Side-chain replacements in a minibinder against a Methanosarcinaceae protein

The starting design was a 78-residue minibinder, modelled with its first and third helices lying against a surface of strand, helix and loop. That surface belonged to the target, a DNA primase/nucleoside triphosphatase C-terminal domain-containing protein from Methanosarcinaceae, of which the sequence below may be a single domain. All structures and outcomes here came from computed predictions, and no affinity was measured.

Target sequence: MVSLEGEIFSQDRYYYTRPDLGEKVPIQVLNFRRVFAAWSPKLKNTLYFEKAPEEPEEEGLKRVREIVLLQVYDWLAGREGLIELTESEFEQFMRIYEVFLRQSGEIRYSRQKKGRKTENLFELLESPYILREVKKGPFSDKL

Starting binder sequence: GFSEEEIHEIFMENLRNYAEFQNFEFRDPEELFERFMEELERETGGRPLSLIRLQGFILMFLYRAMLEQKEEEARRRQ

The predicted pose of the binder on its target:
């Protein structure tokens, strides 16, 4: 394991919000963080780095890429979960989140097939479910 | 709504959580709080907010503040 410029952690140590294709999950956004991700064939796992690995080929790392880890409360699972976003998906998320901040709504997350790839999608719904006020997350306990 | 004292408590709690999640240290949290309050007033016109929306405003503010601090630190190294 190479740790030249940051902390290394593995994907399999966390719960990920990963619904079946087309299934919509109500979420509450808690946090997000930019990290570098790389596939390790040796460990058969994705590794996350604070900084780009300096010599990924010497460590056998593949598909080094910058991503965003979005931390949410997953209302369907009843626990906190992570969602891995590309930059394009993060930009779409941020546009939705900025609207959410200005008006009521419920953010829903889904995975959709687009060609050979699966994409993360976020949408803001103005729905009666908002009457529950998203009180089920740790942040709403102070009401 | 929340009093300024309550918002300060919420802000500092969220700053701590954000910093831990990011593995990052903000230089001056009290100065950031003062800037946040000015921005919050501009964005909301002083209207009451739910806790969830307040936390969302804090999250977005801290994100921008972190980027600003990182950019400033990068310039000083040049």
């Amino acid at each position: 394991m190479v740790s030249l410029e940051g902390e290394i952690f593995s994907q399999d140590r966390y719960y990920y919000t990963r619904p079946d294709l087309g299934e919509k999950v109500p979420i509450q956004v808690l946090n997000f963080r930019r990290v570098f991700a790389a596939w390790s064939p040796k460990l058969k796992n994705t590794l996350y780095f604070e900084k780009a690995p300096e010599e990924p080929e010497e460590e056998g790392l593949k598909r080094v890429r910058e991503i965003v880890l979005l931390q949410v409360y997953d209302w369907l699972a009843g626990r906190e979960g992570l969602i891995e976003l590309t930059e394009s998906e993060f930009e779409q998320f941020m546009r939705i989140y900025e609207v959410f901040l200005r008006q009521s709504g419920e953010i829903r997350y889904s995975r959709q097939k687009k060609g050979r790839k699966t994409e993360n999608l976020f949408e803001l719904l103005e729905s009666p479910y908002i009457l529950r006020e998203v009180k089920k997350g740790p942040f709403s306990d102070k009401l | 709504g929340f009093s300024e004292e309550e918002i300060h408590e919420i802000f500092m709690e969220n700053l701590r959580n954000y910093a831990e999640f990011q593995n990052f240290e903000f230089r001056d949290p009290e100065e950031l709080f003062e800037r946040f309050m000015e921005e919050l007033e501009r964005e909301t016109g002083g209207r009451p907010l739910s806790l969830i929306r307040l936390q969302g405003f804090i999250l977005m503010f801290l994100y921008r503040a972190m980027l600003e601090q990182k950019e400033e630190e990068a310039r000083r190294r040049q």

Binder helix 1 met the target's strands. Its Phe21 lay against target Asn31, Phe32, Arg33 and Gln71 and hydrogen-bonded through its own backbone to Arg33. Binder Tyr18 rested on target Asn31, binder Gln22 bonded to the backbone of target Phe32, and Asn23, in the following binder loop, bonded to target Glu50.

Binder helix 3 covered a largely hydrophobic patch. Its Ile52, Phe57, Leu59, Met60 and Tyr63 together contacted target Asn31, Phe32, Met94, Tyr97, Phe100, Leu101 and Val134, while its Arg53 hydrogen-bonded to the backbone of target Leu101. Each variant below carried a replacement in the binder and was compared with the working design, meaning the best design up to that point.

The replacement M60W, in helix 3, was computed to be unfavorable. Methionine had fitted among target Phe32, Met94 and Tyr97, whereas the tryptophan variant could not be placed reliably. A flexible chain can follow the gaps between aromatic rings, and a broad, rigid indole probably could not. The starting design was retained.

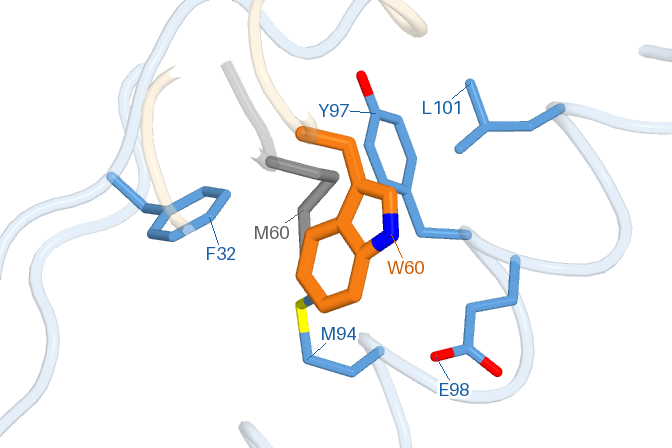
M60W with target Phe32, Met94 and Tyr97, showing the old side chain in gray, the new one in orange and target residues in blue. Dashes in these pictures mark polar contacts in a single prediction; the discussion ignores those that don't recur across predictions.

F21L, in helix 1, was expected to reduce affinity greatly. The phenyl ring had spread across target Asn31, Phe32, Arg33 and Gln71, and with leucine the binding mode became uncertain. Since leucine is also nonpolar, hydrophobicity alone seemed insufficient, and the size or flat face of the ring probably mattered.

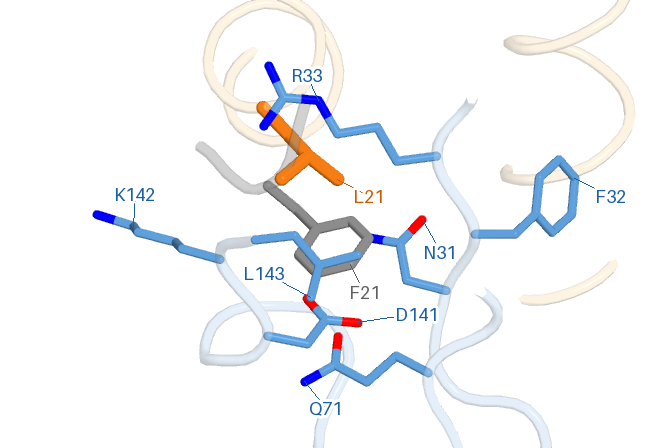
F21L among target Asn31, Phe32, Arg33, Gln71 and Leu143.

G56A, in helix 3, was computed to be favorable. Glycine had only grazed target Tyr97 and Leu101, but the alanine methyl settled against Tyr97 and Phe100, and binder Met60 gained contact with target Leu101. The methyl plausibly filled a small hydrophobic space, and alanine's greater helix propensity may also have helped. G56A was carried forward into the working design.

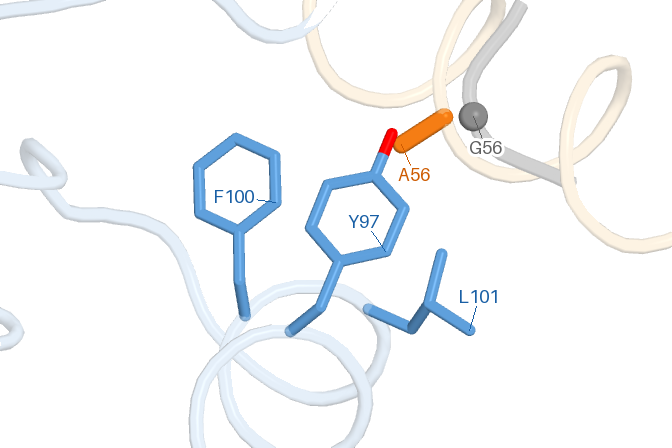
G56A beside target Tyr97, Phe100 and Leu101.

At the neighbouring position, F57R was expected to reduce affinity. In the working design, phenylalanine made only glancing contact with target Leu101. Arginine lay against that residue and bonded to its backbone, while binder Arg53 gained bonds to the backbones of target Phe100 and Gln103. These gains did not explain the result, although placing a charge beside a hydrophobic patch might have carried a cost.

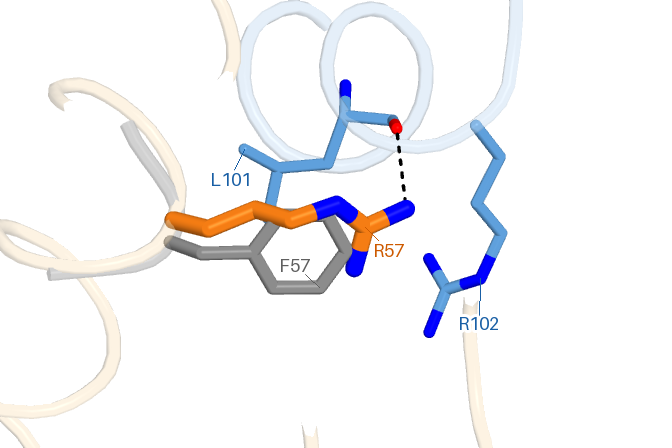
F57R beside target Leu101 and Arg102.

The variant F21Q was computed to be strongly unfavorable. Glutamine preserved the bond from the binder backbone to target Arg33, but exchanged the ring's packing against target Asn31, Phe32, Arg33, Gln71, Leu82 and Leu143 for contact with Phe139. A new hydrogen bond from binder Tyr63 to target Arg34 apparently could not make up for that loss.

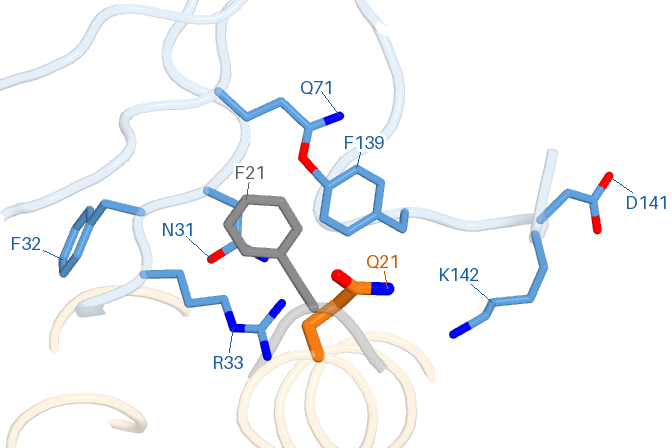
F21Q with target Asn31, Phe32, Arg33, Gln71 and Phe139.

One turn earlier in helix 1, Y18Q was expected to reduce affinity. Tyrosine and glutamine alike merely brushed target Asn31, so the local contacts offered little explanation. Farther away, binder Leu51 lost its contact with target Lys136. The ring may have helped to position the binder's own helices.

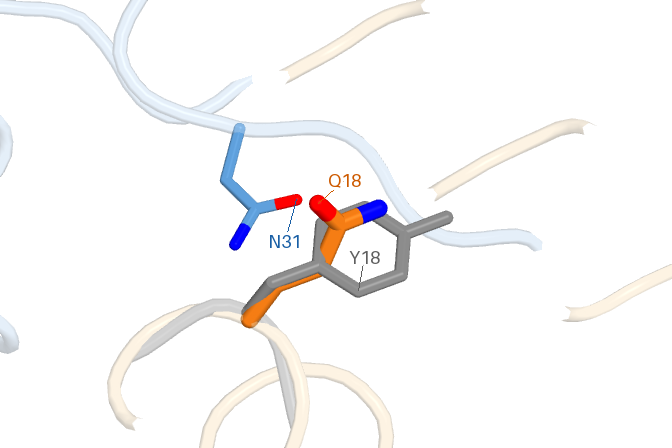
Y18Q beside target Asn31.

A large reduction in affinity was expected from Q22R, at the end of helix 1. Glutamine had bonded to the backbone of target Phe32 and rested against Arg33, while the arginine variant gave no dependable model of the complex. A longer, positively charged side chain was probably ill suited to a site beside a target arginine.

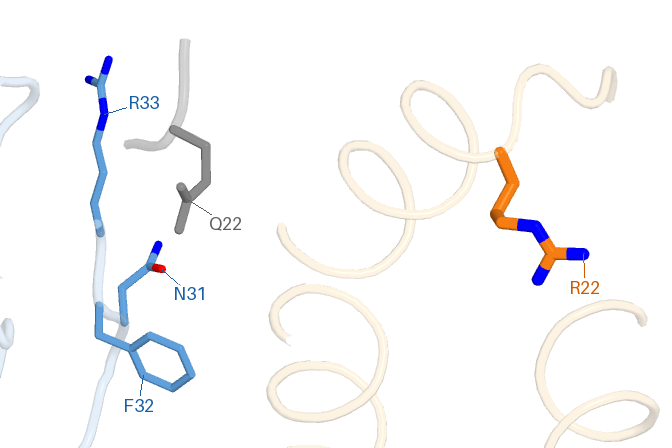
Q22R, with the variant laid onto the earlier design's pose, beside target Asn31, Phe32 and Arg33.

M60V was computed to be highly unfavorable. Methionine in the working design reached target Phe32, Met94, Tyr97 and Leu101, and valine left the binder's placement in doubt. Valine is short, branches near the backbone and suits helices less well. Taken with the tryptophan variant, this suggested that the site needed both reach and flexibility.

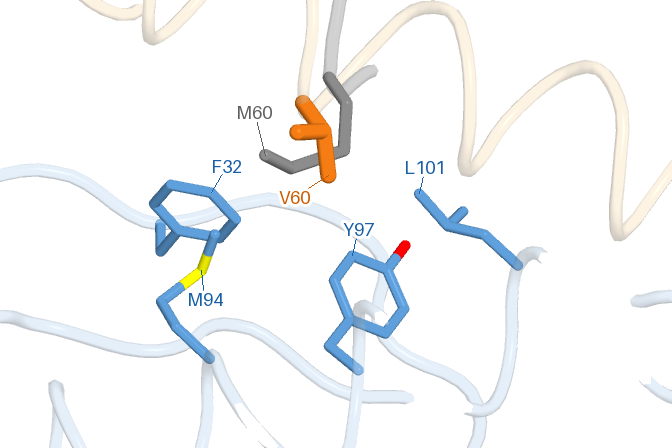
M60V among target Phe32, Met94, Tyr97 and Leu101.

A56V was expected to reduce affinity sharply. Alanine had sat against target Tyr97 and Phe100, but no trustworthy arrangement emerged with valine. The space that accepted a methyl was probably too tight for a branched side chain, which could have held helix 3 away from the target.

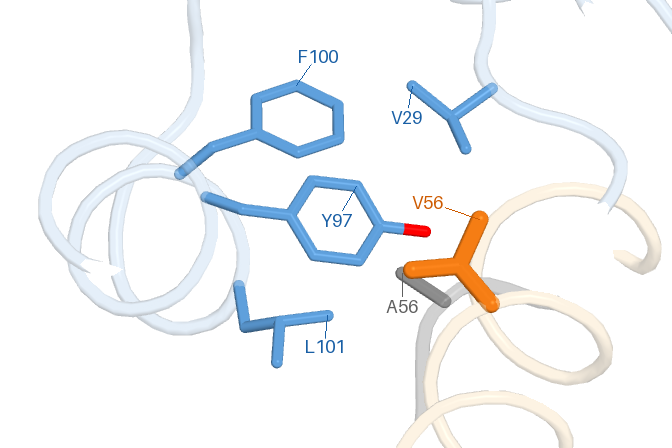
A56V with target Val29, Tyr97, Phe100 and Leu101.

Q22N was expected to enhance affinity greatly. Asparagine did what glutamine had done, bonding to the backbone of target Phe32 and lying against Arg33. The visible gain was nearby, where the backbone of binder Asn17 formed a hydrogen bond to target Asn31. Holding the same amide on a chain one methylene shorter may have drawn helix 1 closer and left less side-chain motion to restrain on binding. The working design now carried G56A/Q22N.

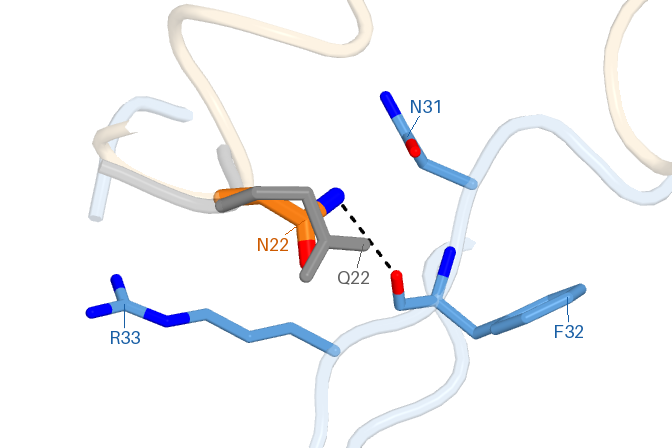
Q22N beside target Asn31, Phe32 and Arg33.

Removing that side chain with N22G was computed to be very unfavorable. Glycine bonded through its backbone to target Arg33, but the bond to target Phe32 disappeared, as did the backbone bonds from binder Asn17 and Phe21. Binder Leu59 also left target Tyr97, although helix 3 gained other contacts. The asparagine thus appeared to support a network extending beyond its own position.

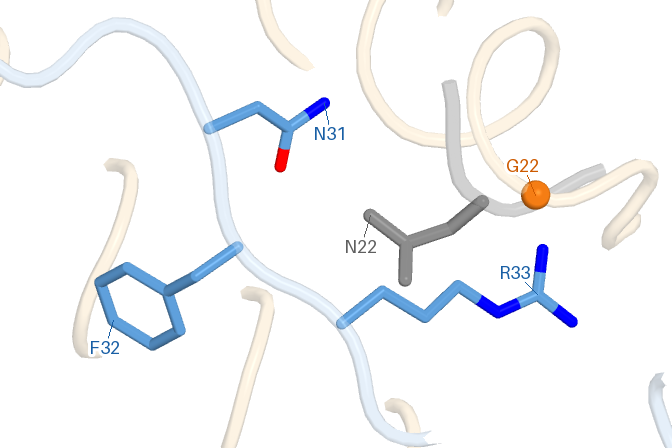
N22G beside target Asn31, Phe32 and Arg33.

F21Q, tried again with binder Asn22 present, was expected to reduce affinity severely. Glutamine bonded to target Asn31 and the backbone of Asp141 and touched Phe139, while its backbone bond to Arg33 survived. However, the ring's broad packing vanished, along with the bonds from binder Asn17 and Asn22 to the target strand. In neither background did polar contacts seem able to stand in for the ring.

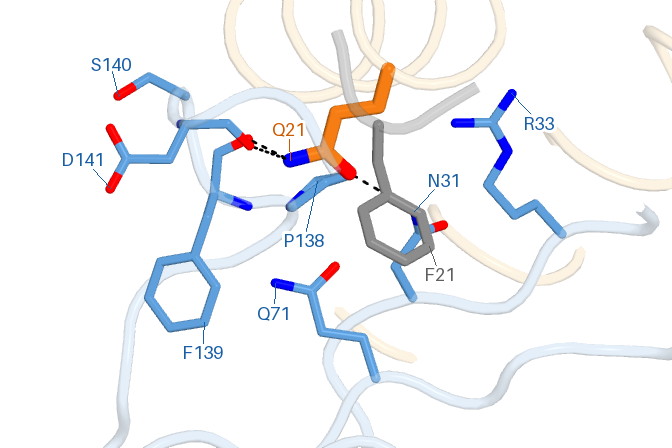
F21Q with target Asn31, Arg33, Gln71, Phe139 and Asp141.

The charge reversal R53E, in helix 3, was computed to be strongly unfavorable. Arginine had bonded to the backbone of target Leu101 and lain along Arg102. Glutamate bonded to target Ser104 instead, and binder Gln55 gained a bond to target Gln28. The target helix ends here, and exposed carbonyls at such an end generally suit a positive hydrogen-bond donor, which probably explained the preference for arginine.

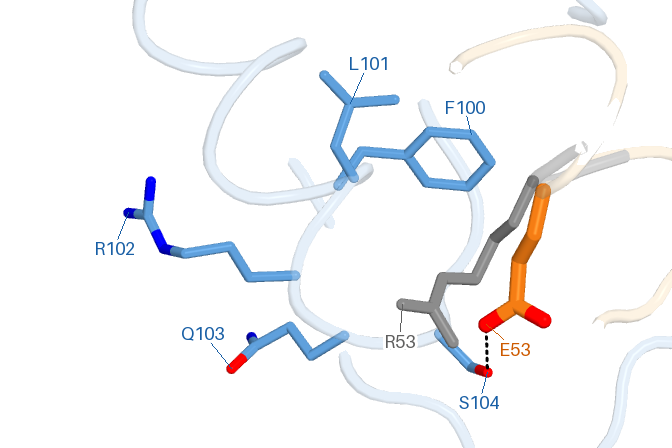
R53E with target Leu101, Arg102, Gln103 and Ser104.

For N22V, the expected reduction in affinity was large. Valine still touched target Arg33 but had no side-chain donor for the backbone of Phe32. Binder Asn17 lost its bond to target Asn31, and binder Phe21 lost contact with target Leu82. Since valine is close to asparagine in size, the amide appeared to matter as well as the length.

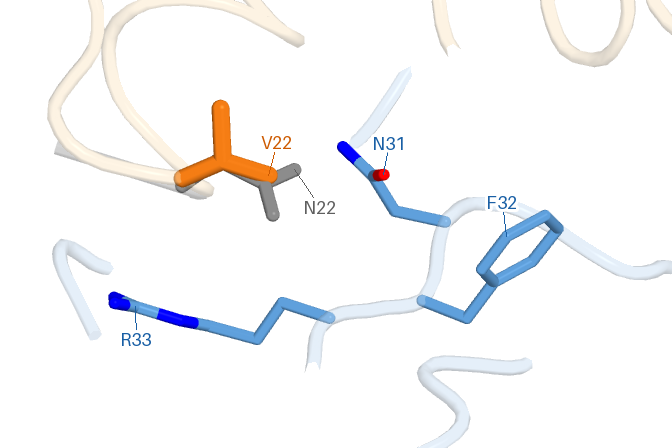
N22V beside target Asn31, Phe32 and Arg33.

A56L was computed to be highly unfavorable. Leucine kept contact with target Tyr97 and Phe100 and reached Val29, but the binder moved. Although binder Arg53 and Gln55 found new partners, binder Phe21, Arg53 and Leu59 parted from target Leu82, Arg102 and Tyr97, respectively. As with valine, the likely problem was excess bulk, here accommodated at the expense of the wider fit.

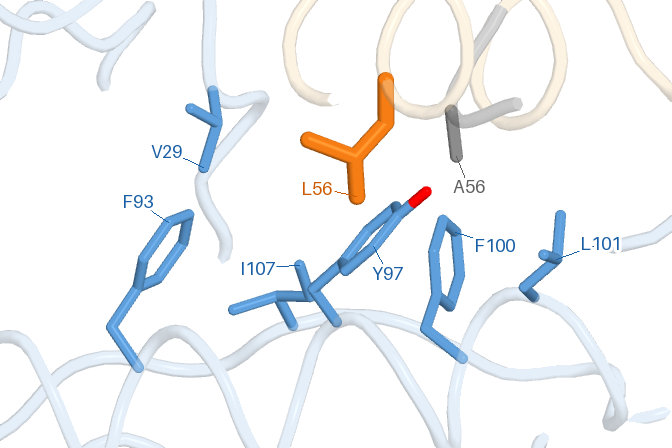
A56L among target Val29, Phe93, Tyr97, Phe100 and Leu101.

Repeated on the G56A/Q22N working design, Y18Q was computed to be unfavorable. Tyrosine had only skimmed target Asn31 and Phe32, and glutamine actually made fuller contact with Asn31. The contacts therefore did not account for the outcome, but its recurrence was consistent with a structural role for the tyrosine.

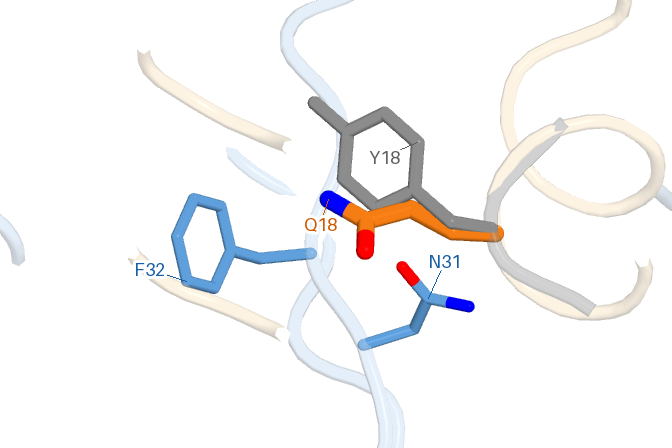
Y18Q beside target Asn31 and Phe32.

N17R, in helix 1, was expected to leave affinity about unchanged. Both residues bonded through their backbone to target Asn31 and rested against Phe139. The binder shifted, gaining contacts with target Gln28 and Phe32 while losing others with Leu143 and Arg102. A backbone bond requires no particular side chain, which may explain the tolerance. The working design kept Asn17.

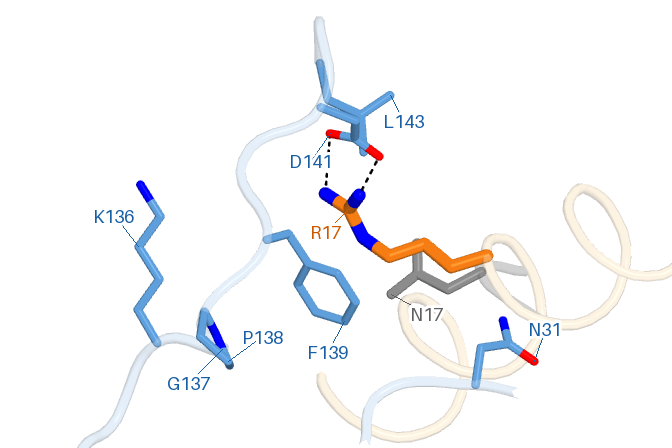
N17R with target Asn31, Pro138, Phe139 and Asp141.

Y63M, in helix 3, was expected to reduce affinity. Tyrosine had spanned target Phe32 and Met94, whereas methionine reached only Phe32. Binder Phe21 also lost contact with target Leu143, though binder Gln55 gained a bond to target Gln28. The broad ring probably bridged the target's strand and helix better than a narrow chain could.

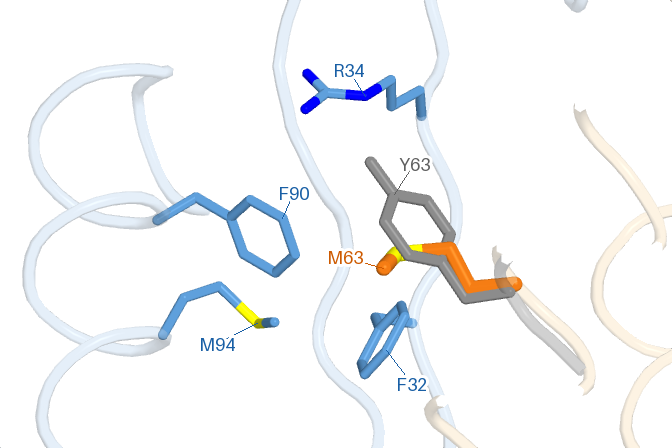
Y63M with target Phe32, Arg34, Phe90 and Met94.

The best design overall was G56A/Q22N, which was computed to be far more favorable than the starting design and had a confidently predicted interface.

Final binder sequence: GFSEEEIHEIFMENLRNYAEFNNFEFRDPEELFERFMEELERETGGRPLSLIRLQAFILMFLYRAMLEQKEEEARRRQ

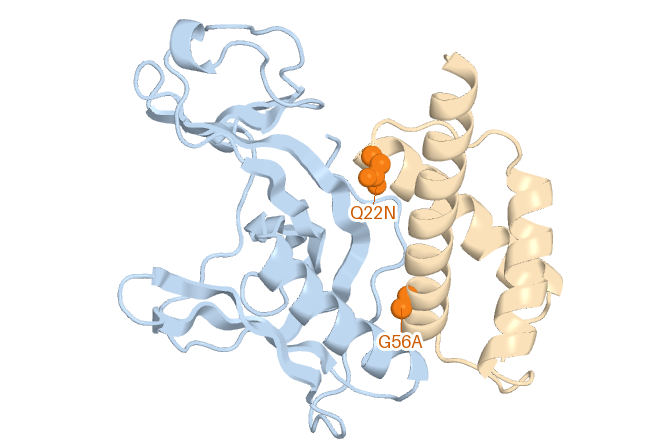
The whole final complex, with the target in pale blue, the binder in pale orange and the G56A/Q22N side chains as orange spheres.

Against the target's strands, the predictions favored an aromatic anchor next to a short amide. Binder Phe21 covered target Asn31 through Arg33 and reached Gln71, Leu82 and Leu143, while binder Asn22 bonded to the backbone of target Phe32. Binder position 17 contributed a backbone bond and accepted asparagine or arginine, and position 18 preferred tyrosine to glutamine despite little direct contact.

Against the target's helix, the predictions favored closely sized, largely nonpolar binder side chains: a small alanine at 56 against target Tyr97 and Phe100, a flexible methionine at 60, and aromatic rings at 57 and 63. Binder Arg53 supplied a positive donor to the backbone of target Leu101. Binder Leu51, Ile52 and Leu59 completed the packing, and binder Gln55 bonded to the backbone of target Lys135, though none of these was varied.

The binder changes to avoid, on these predictions, were leucine or glutamine at 21, loss of the amide at 22, glutamate at 53, side chains larger than alanine at 56, arginine at 57, tryptophan or valine at 60, and methionine at 63. Several unfavorable variants gained hydrogen bonds, so new bonds alone were a poor guide. What this target favored in the models was a small adjustment of size that kept the main anchors in place.